A phenylalanine, the first of two in a row on a short helix, marked one side of the site studied here on a HigB family toxin from a *Duganella* type II toxin-antitoxin system. The binder was an antibody Fv. Nothing was tested at the bench, and all structures and effects on binding were model predictions.

Target sequence: MRLVSLKVLKDFCSRRPDASGSVRQWAQRIDSITPGNFSELRSFFGSVDHISPFTVFNLGGNKFRLIATVHYASGAVFIRWMLTHAEYDKWTRRYLQGKIKK

Starting Fv: VH: QVQLQQSGAELARPGASVKLSCKASGYTFTNYYMQWLKQRPGQGLEWIGAINPNNGNAKFTQKFKDKATLTADKSSTTAYMQLSSLASEDSAVYYCARTHFDFVTLDYWGQGTTLTVSS VL: QAVVTQESALTTSPGETVTLTCRSSTGFEDIIISVNWVQEKPDHLFTGLIGGSDNRIPGVPARFSGSLIGDKAALIITGAQTEDEAIYFCALTRNGKFVFGGGTKLTVL

In silico complex, binder last:
């Protein structure tokens, strides 16, 4: 699938170099697949959640969360956030409060 | 065990079409993409395209987008490549190979199918 | 379109360490780009060796390793054996598409 906003990942890896390997593996895998729906997308990853309208990926053995919007018809993945576990806990609270721009 | 069994050698005339097959066994067919490659004597390997057997989506290099058609049959776990408007430059060995997504690599290869296009 | 370049031929001896190189005309700066190494033995016997630039495929002998530094990808054979005499291809992967190098013929004397 076509990745949009790779800068989000590059900026995160600059502040967390320990994420670089898992981010590269994730990016290479996404770039090489063409899933038609969430069920198929999930088959390529060990842990993926759907939190409408977002898809949430676990990276680095659950150290990191990558949050994207996935457009199956156009084959594009829009990278929205790259977060540590602690940042994701904060993001989740804001999501439940309706404070996350969709 | 993973196996990719390709169809036997083909002899065709210029302007004809041929359909090559790649029978997969030993794994869940729809969980892995199938790649197709061309090798001419002295030319090395040339990537043709790939198919997602779960939904039939295919990608091609620009050179092959009007030459090759990729299909997959889930019930027989077989991938197919049809080559149209055959010419002498289509004479080659054609391979299927499975994509391993942990590291985006071609882990298992078929034995190849030799195509000869001659008048 | 990227052009992928490899040595046409290399010669080594049993027990020696040999390095096969792979270069791209567009470089390897993109985080998405992956380099693969494939071995061709006689009678069209293809075997995957390295994926994701530096990851050995399960079942591949430990003497094979891969690296990617800057614009240079490498396949390193530490302690070459006579059965390693083969043609070695590198492939650049981008956007689900593969671009192959011309292959390196390795001779082990």
């Amino acid at each position: 699938m076509r990745l949009v906003s790779l800068k989000v990942l590059k900026d995160f890896c600059s502040r967390r170099p320990d994420a670089s390997g898992s981010v590269r593996q994730w990016a290479q895998r996404i770039d090489s697949i063409t899933p038609g729906n969430f069920s198929e997308l999930r088959s390529f990853f060990g842990s993926v959640d759907h939190i409408s309208p977002f898809t949430v990926f676990n990276l680095g053995g659950n150290k990191f969360r990558l949050i994207a919007t996935v457009h199956y018809a156009s084959g594009a993945v829009f990278i929205r956030w790259m977060l540590t576990h602690a940042e994701y806990d904060k993001w989740t609270r804001r999501y439940l409060q309706g404070k996350i721009k969709k | 065990q993973v196996q990719l069994q390709q169809s036997g050698a083909e002899l065709a005339r210029p302007g004809a079409s041929v359909k090559l097959s790649c029978k997969a066994s030993g794994y869940t067919f729809t969980n892995y993409y199938m790649q197709w490659l061309k090798q001419r004597p002295g030319q090395g390997l040339e990537w043709i395209g790939a198919i997602n057997p779960n939904n039939g989506n295919a990608k091609f290099t620009q050179k092959f987008k009007d030459k090759a058609t990729l299909t997959a049959d889930k019930s027989s776990t077989t991938a197919y490549m049809q080559l149209s408007s055959l010419a002498s430059e289509d004479s080659a060995v054609y391979y299927c190979a499975r994509t391993h997504f942990d590291f985006v690599t071609l882990d298992y290869w078929g034995q190849g199918t030799t195509l000869t296009v001659s008048s | 379109q990227a052009v992928v370049t490899q040595e046409s031929a290399l010669t080594t001896s049993p027990g020696e360490t040999v390095t096969l190189t792979c270069r791209s005309s567009t470089g390897f700066e993109d985080i998405i780009i992956s380099v693969n190494w494939v071995q061709e033995k006689p009678d069209h016997l293809f075997t995957g060796l390295i994926g994701g630039s530096d990851n050995r495929i399960p079942g591949v002998p430990a003497r094979f390793s891969g690296s990617l530094i800057g614009d240079k990808a490498a396949l390193i054979i530490t302690g070459a054996q006579t059965e390693d005499e083969a043609i070695y291809f590198c492939a650049l992967t981008r956007n689900g598409k593969f671009v192959f190098g011309g292959g390196t013929k390795l001779t082990v004397l």

Each chain was numbered sequentially. Binder residues are marked HC (heavy chain) or LC (light chain), and unmarked residues belong to the target. Each design was compared with the parent sequence, the best one up to that point.

Design 1 combined HC F103T and V104S, and predicted affinity fell sharply. In CDR-H3, HC Val104 had rested against Gln28 and Ser32, while HC Phe103 only grazed Gln25. The variant could not be placed reliably, perhaps because the smaller, polar side chains left the loop too little nonpolar surface.

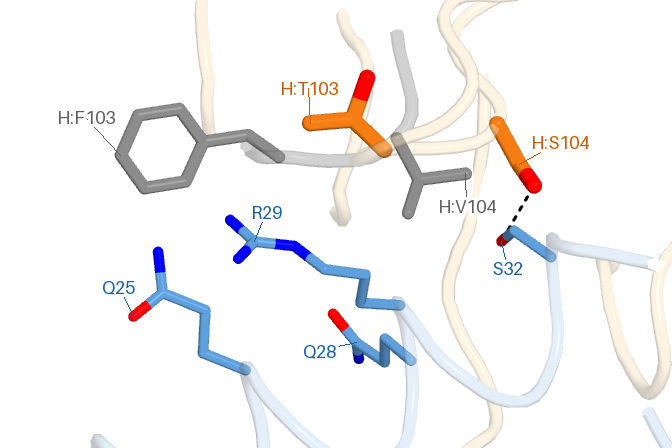
HC V104S and F103T near Gln25, Gln28, Arg29 and Ser32, with old side chains gray, new ones orange and target residues blue. Dashes in these pictures mark polar contacts in a single prediction; the description keeps to bonds found in a majority of the models.

Design 2, with HC D102L, HC V104L and LC I32T, was predicted to bind far more weakly. Leucine could not reproduce the salt bridge from HC Asp102 to Arg29, and threonine offered less hydrocarbon where LC Ile32 had met Leu6 and Asp31. HC 104 also grew bulkier. No dependable pose emerged to distinguish these possible causes.

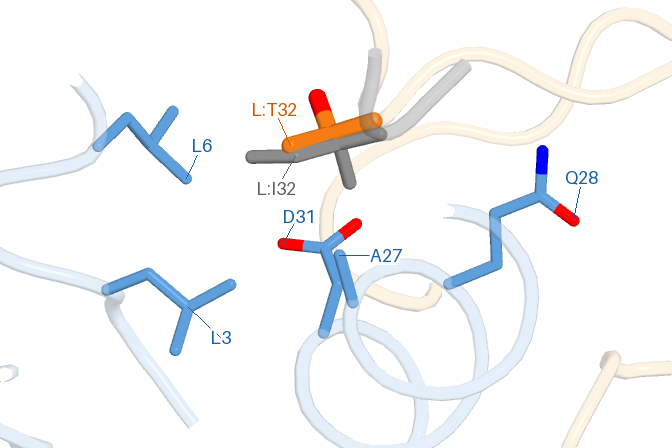
LC I32T near Leu6, Ala27 and Asp31, with the variant overlaid on the parent's pose.

For HC F101I with LC S34E, design 3, the predicted effect was strongly negative. The ring of HC Phe101 had lain against Ser32, Ile33 and Phe44, a patch that branched isoleucine might cover poorly. Glutamate added size and charge where LC Ser34 had met Gln28. The variant's placement was uncertain.

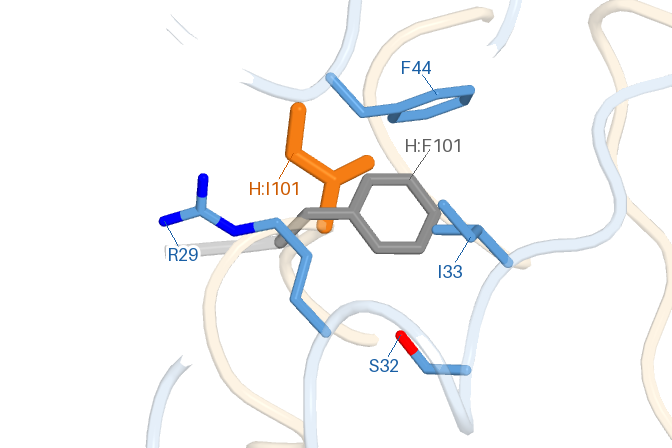
HC F101I beside Arg29, Ser32, Ile33 and Phe44.

Design 4 carried HC N55K, HC F103Y and LC S34H, and predicted binding was greatly reduced. HC Asn55 had only skirted Thr34, Gly36 and Glu40, and HC Phe103 was similarly peripheral. Histidine may have crowded Gln28, but without a credible pose this remained conjecture.

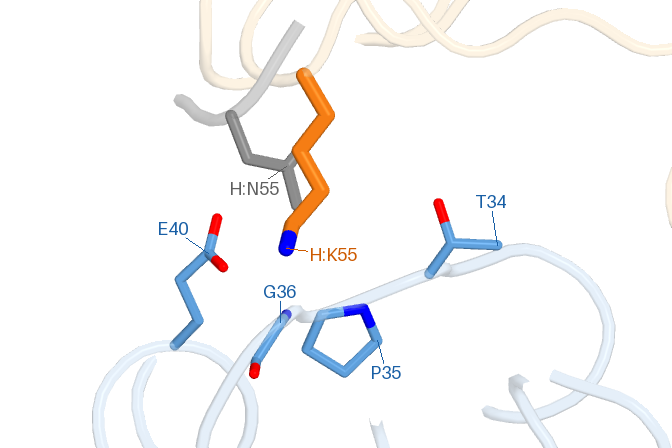
HC N55K near Thr34, Pro35, Gly36 and Glu40.

With HC N55T, HC D102I and LC G52Q in design 5, predicted affinity was much lower. The charge that paired with Arg29 was again removed, and LC 52 acquired a side chain at the fringe of Gln28. The complex could not be modelled with confidence, and the starting Fv remained the parent sequence.

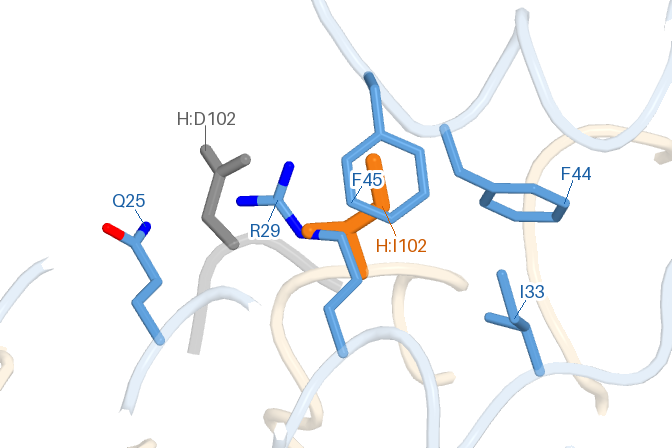
HC D102I near Gln25 and Arg29, with the variant superposed on the parent's pose.

Design 6 introduced HC N31S, LC T93R and LC N95G, and predicted affinity rose. In CDR-L3, LC Thr93 had made no lasting contact, whereas the longer arginine reached Ser32. LC Gly95 kept the backbone hydrogen bond to Asp31, and HC Ser31, like the asparagine before it, only brushed Phe44. Nearby, HC Phe101 extended its packing to Phe45. The arginine's reach was a plausible contributor, though it was not tested alone. All three mutations were carried forward.

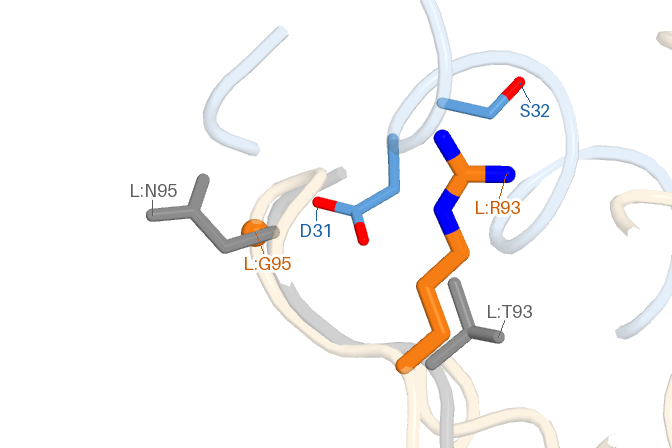
LC N95G and T93R beside Asp31 and Ser32.

In design 7, HC N54R and N55Y were predicted to make the Fv bind much more tightly. In CDR-H2, HC Asn54 had hydrogen-bonded to Glu40. Arginine formed a salt bridge there, packed against Gly36 and bonded to the Thr34 backbone. HC 55 exchanged its own bond to that backbone for tyrosine packing against Ala73.

The pose also shifted. HC Tyr33 and HC Asn52 lost their bonds to the Thr34 backbone, while the main chain of HC Thr30 and HC Ser31 engaged that residue. Charge pairing and the new fit of CDR-H1 may both have helped. This design became the parent sequence.

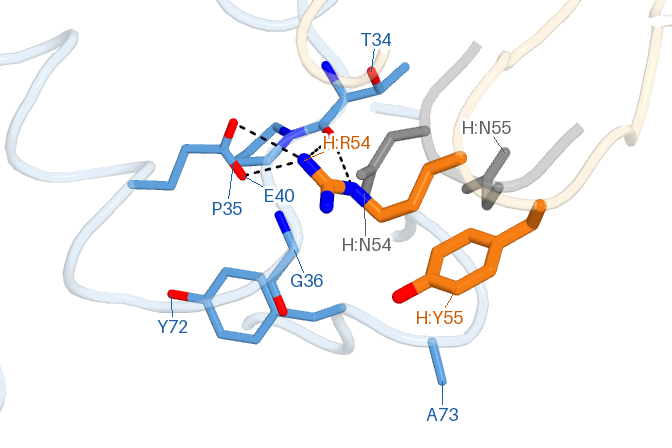
HC N54R and N55Y near Thr34, Gly36, Glu40 and Ala73, with the previous binder overlaid on the new pose.

Design 8 comprised HC S31R, Y32F and D102N, and its predicted effect was large and negative. HC Arg31 turned the serine's hydrogen bond with Glu40 into a salt bridge, HC Phe32 still packed against Ile33 and Phe44, and HC Asn102 kept the backbone bond to Arg29. These contacts did not explain the result, although a main-chain bond between HC Tyr33 and Ser32 was lost.

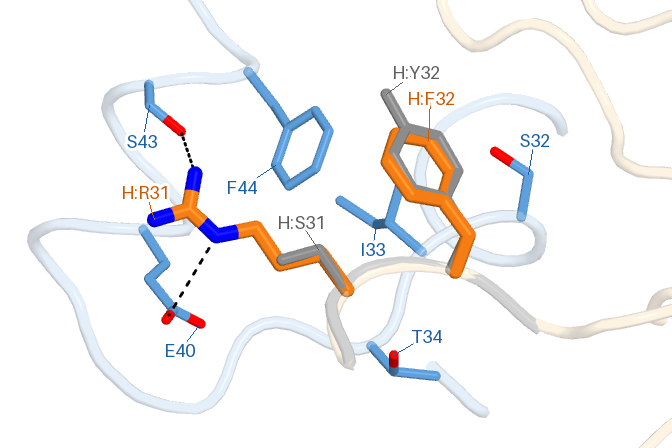
HC S31R and Y32F near Ile33, Thr34, Glu40 and Phe44.

Predicted binding was improved in design 9, which paired HC Y55N with LC I33S. The restored asparagine hydrogen-bonded to the Ala73 backbone in place of the tyrosine's packing, and HC Arg54 gained contact with Pro35. LC 33 bonded to Arg24 through its backbone both before and after. A small polar group may have suited the exposed main chain at Ala73, and the result suggested that the tyrosine had not been essential to design 7. Both mutations entered the parent sequence.

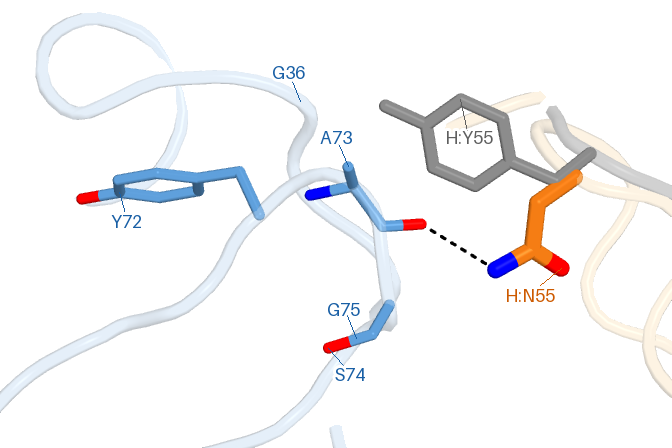
HC Y55N beside Tyr72, Ala73 and Ser74.

Design 10 made the mutations HC Y32K and T99Y, and predicted affinity was lower. Lysine retained the backbone bond to Thr34 and contact with Phe44 but lost Ile33, probably because a flexible, charged chain covered that hydrophobic pair less well than a ring. HC Tyr99 met only Ser32, as threonine had, and HC Ser31 lost its bond to Glu40.

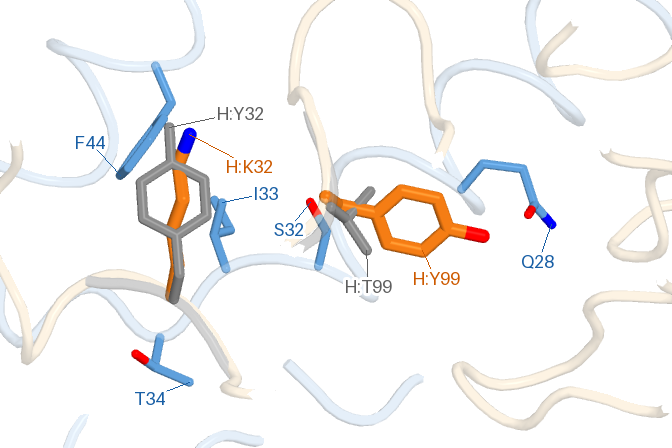
HC Y32K and T99Y near Ser32, Ile33, Thr34 and Phe44.

HC S31F, LC R93K and LC G95S, together in design 11, greatly reduced predicted binding. In the parent sequence, LC Arg93 had come to form a salt bridge with Asp31, pack against Gln28 and bond to its backbone. Lysine managed only a hydrogen bond to Ser32, suggesting that charge alone could not replace the branched guanidinium group. HC Phe31 could not hydrogen-bond to Glu40, the bond from HC Tyr33 to Ser32 disappeared, and LC 95 stayed marginal.

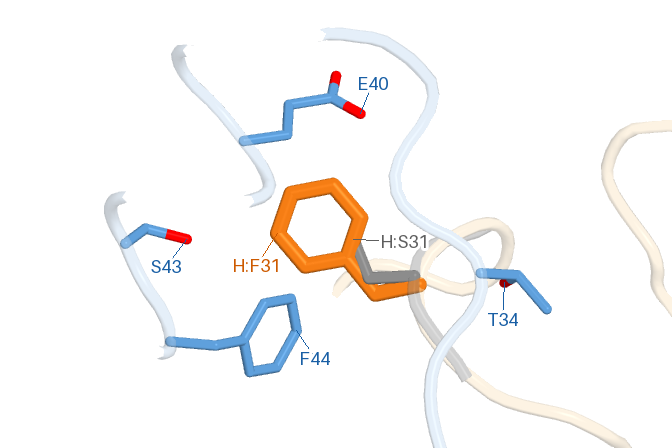
HC S31F beside Thr34, Glu40 and Phe44.

Design 12 altered CDR-L1 with LC D30E and S33F, and predicted affinity fell steeply. LC 30 still only grazed Arg24, and LC Phe33 kept the backbone bond to it. However, LC Ile32 lost contact with Ala27 and HC Tyr33 lost its bond to Ser32, so the added bulk may have unsettled the wider fit.

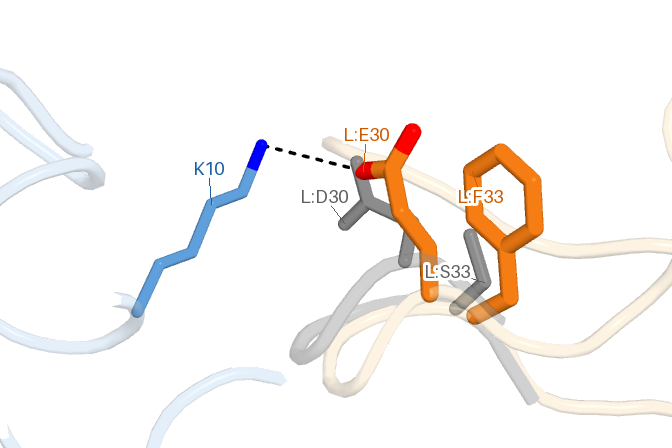
LC S33F and D30E, shown with Lys10.

With HC S31N and LC S33A in design 13, predicted binding was essentially unchanged. HC Asn31 gave up the hydrogen bond to Glu40 but kept its backbone bonds to Thr34 and its packing against Phe44. LC Ala33 still bonded to Arg24. Both positions appeared to work mainly through their backbones, and the parent sequence was retained.

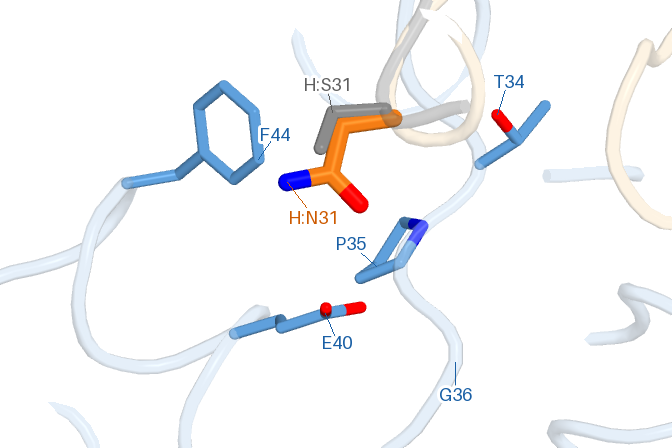
HC S31N near Thr34, Glu40 and Phe44.

Design 14, bearing HC T99S, F101V and V104T, was predicted to bind more weakly. HC Val101 still touched Ile33 and Phe44 but no longer reached Arg29 or Phe45, and HC Ser99 drew back from Ser32. HC Thr104 gained a hydrogen bond to Gln28 while losing Arg29. Reduced packing apparently outweighed the new polar contacts, which included a salt bridge from HC Asp102 to Arg29.

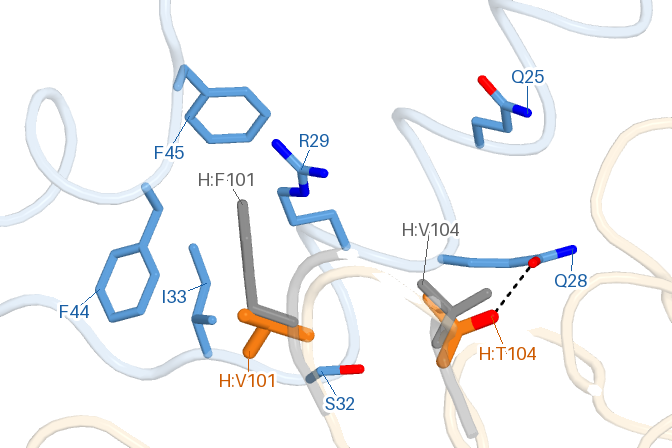
HC F101V and V104T near Gln28, Arg29, Ile33, Phe44 and Phe45.

For design 15, HC F101D with LC G95R, predicted affinity was far lower. Of the four residues the ring had packed against, aspartate kept only Phe44, and it placed a charge beside a hydrophobic patch, which was probably costly. LC Arg95 made only glancing contact with Leu6 and Asp31, and the bond between HC Tyr33 and Ser32 was again lost.

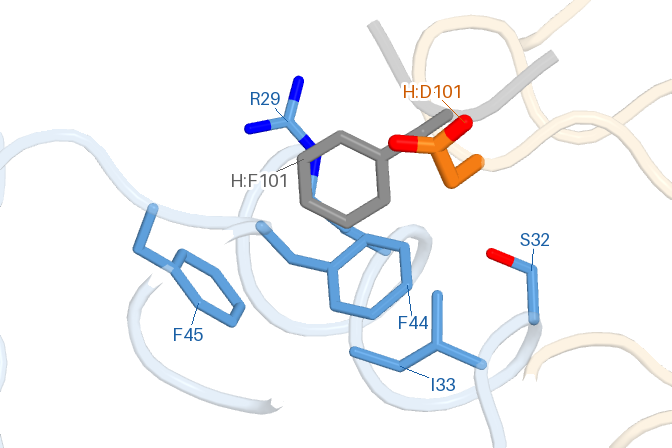
HC F101D beside Arg29, Ile33, Phe44 and Phe45.

Design 9 was the best overall, with predicted affinity far higher than at the start and a confidently modelled interface. It retained HC N31S and N54R and LC I33S, T93R and N95G.

Final Fv: VH: QVQLQQSGAELARPGASVKLSCKASGYTFTSYYMQWLKQRPGQGLEWIGAINPRNGNAKFTQKFKDKATLTADKSSTTAYMQLSSLASEDSAVYYCARTHFDFVTLDYWGQGTTLTVSS VL: QAVVTQESALTTSPGETVTLTCRSSTGFEDIISSVNWVQEKPDHLFTGLIGGSDNRIPGVPARFSGSLIGDKAALIITGAQTEDEAIYFCALRRGGKFVFGGGTKLTVL

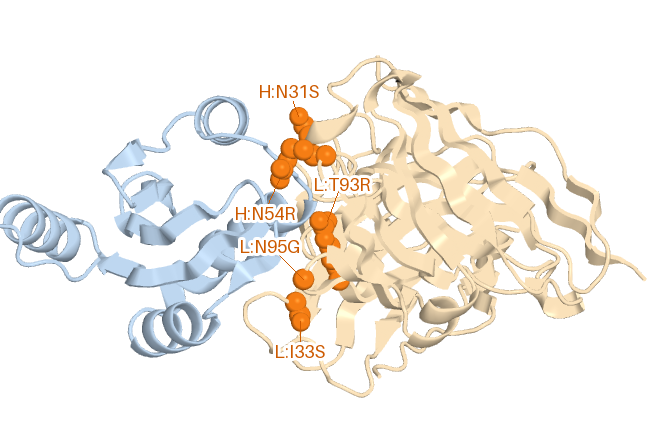
The final complex, with the target pale blue, the binder pale orange and side chains that differ from the start shown as orange spheres.

The predictions favored aromatic rings at HC 32 and HC 101 to cover Ile33 and Phe44, with the latter also reaching Arg29 and Phe45. They favored arginine at LC 93 for Gln28 and Asp31, and arginine at HC 54 with asparagine at HC 55 for the loops bearing Thr34, Tyr72 and Ala73. Compact residues suited HC 31 and LC 33, whose backbones bonded to Thr34 and Arg24. HC Tyr33, HC Asp102, HC Val104 and LC Ile32 completed the core of the favored interface.

Most mutations were made in groups, so individual preferences were inferred. With that caveat, the predictions argued against shrinking or charging the two rings, putting large side chains at HC 31 or LC 33, and trading packing for an extra salt bridge. They also favored preserving the main-chain bond from HC Tyr33 to Ser32, whose loss repeatedly accompanied large falls in predicted affinity.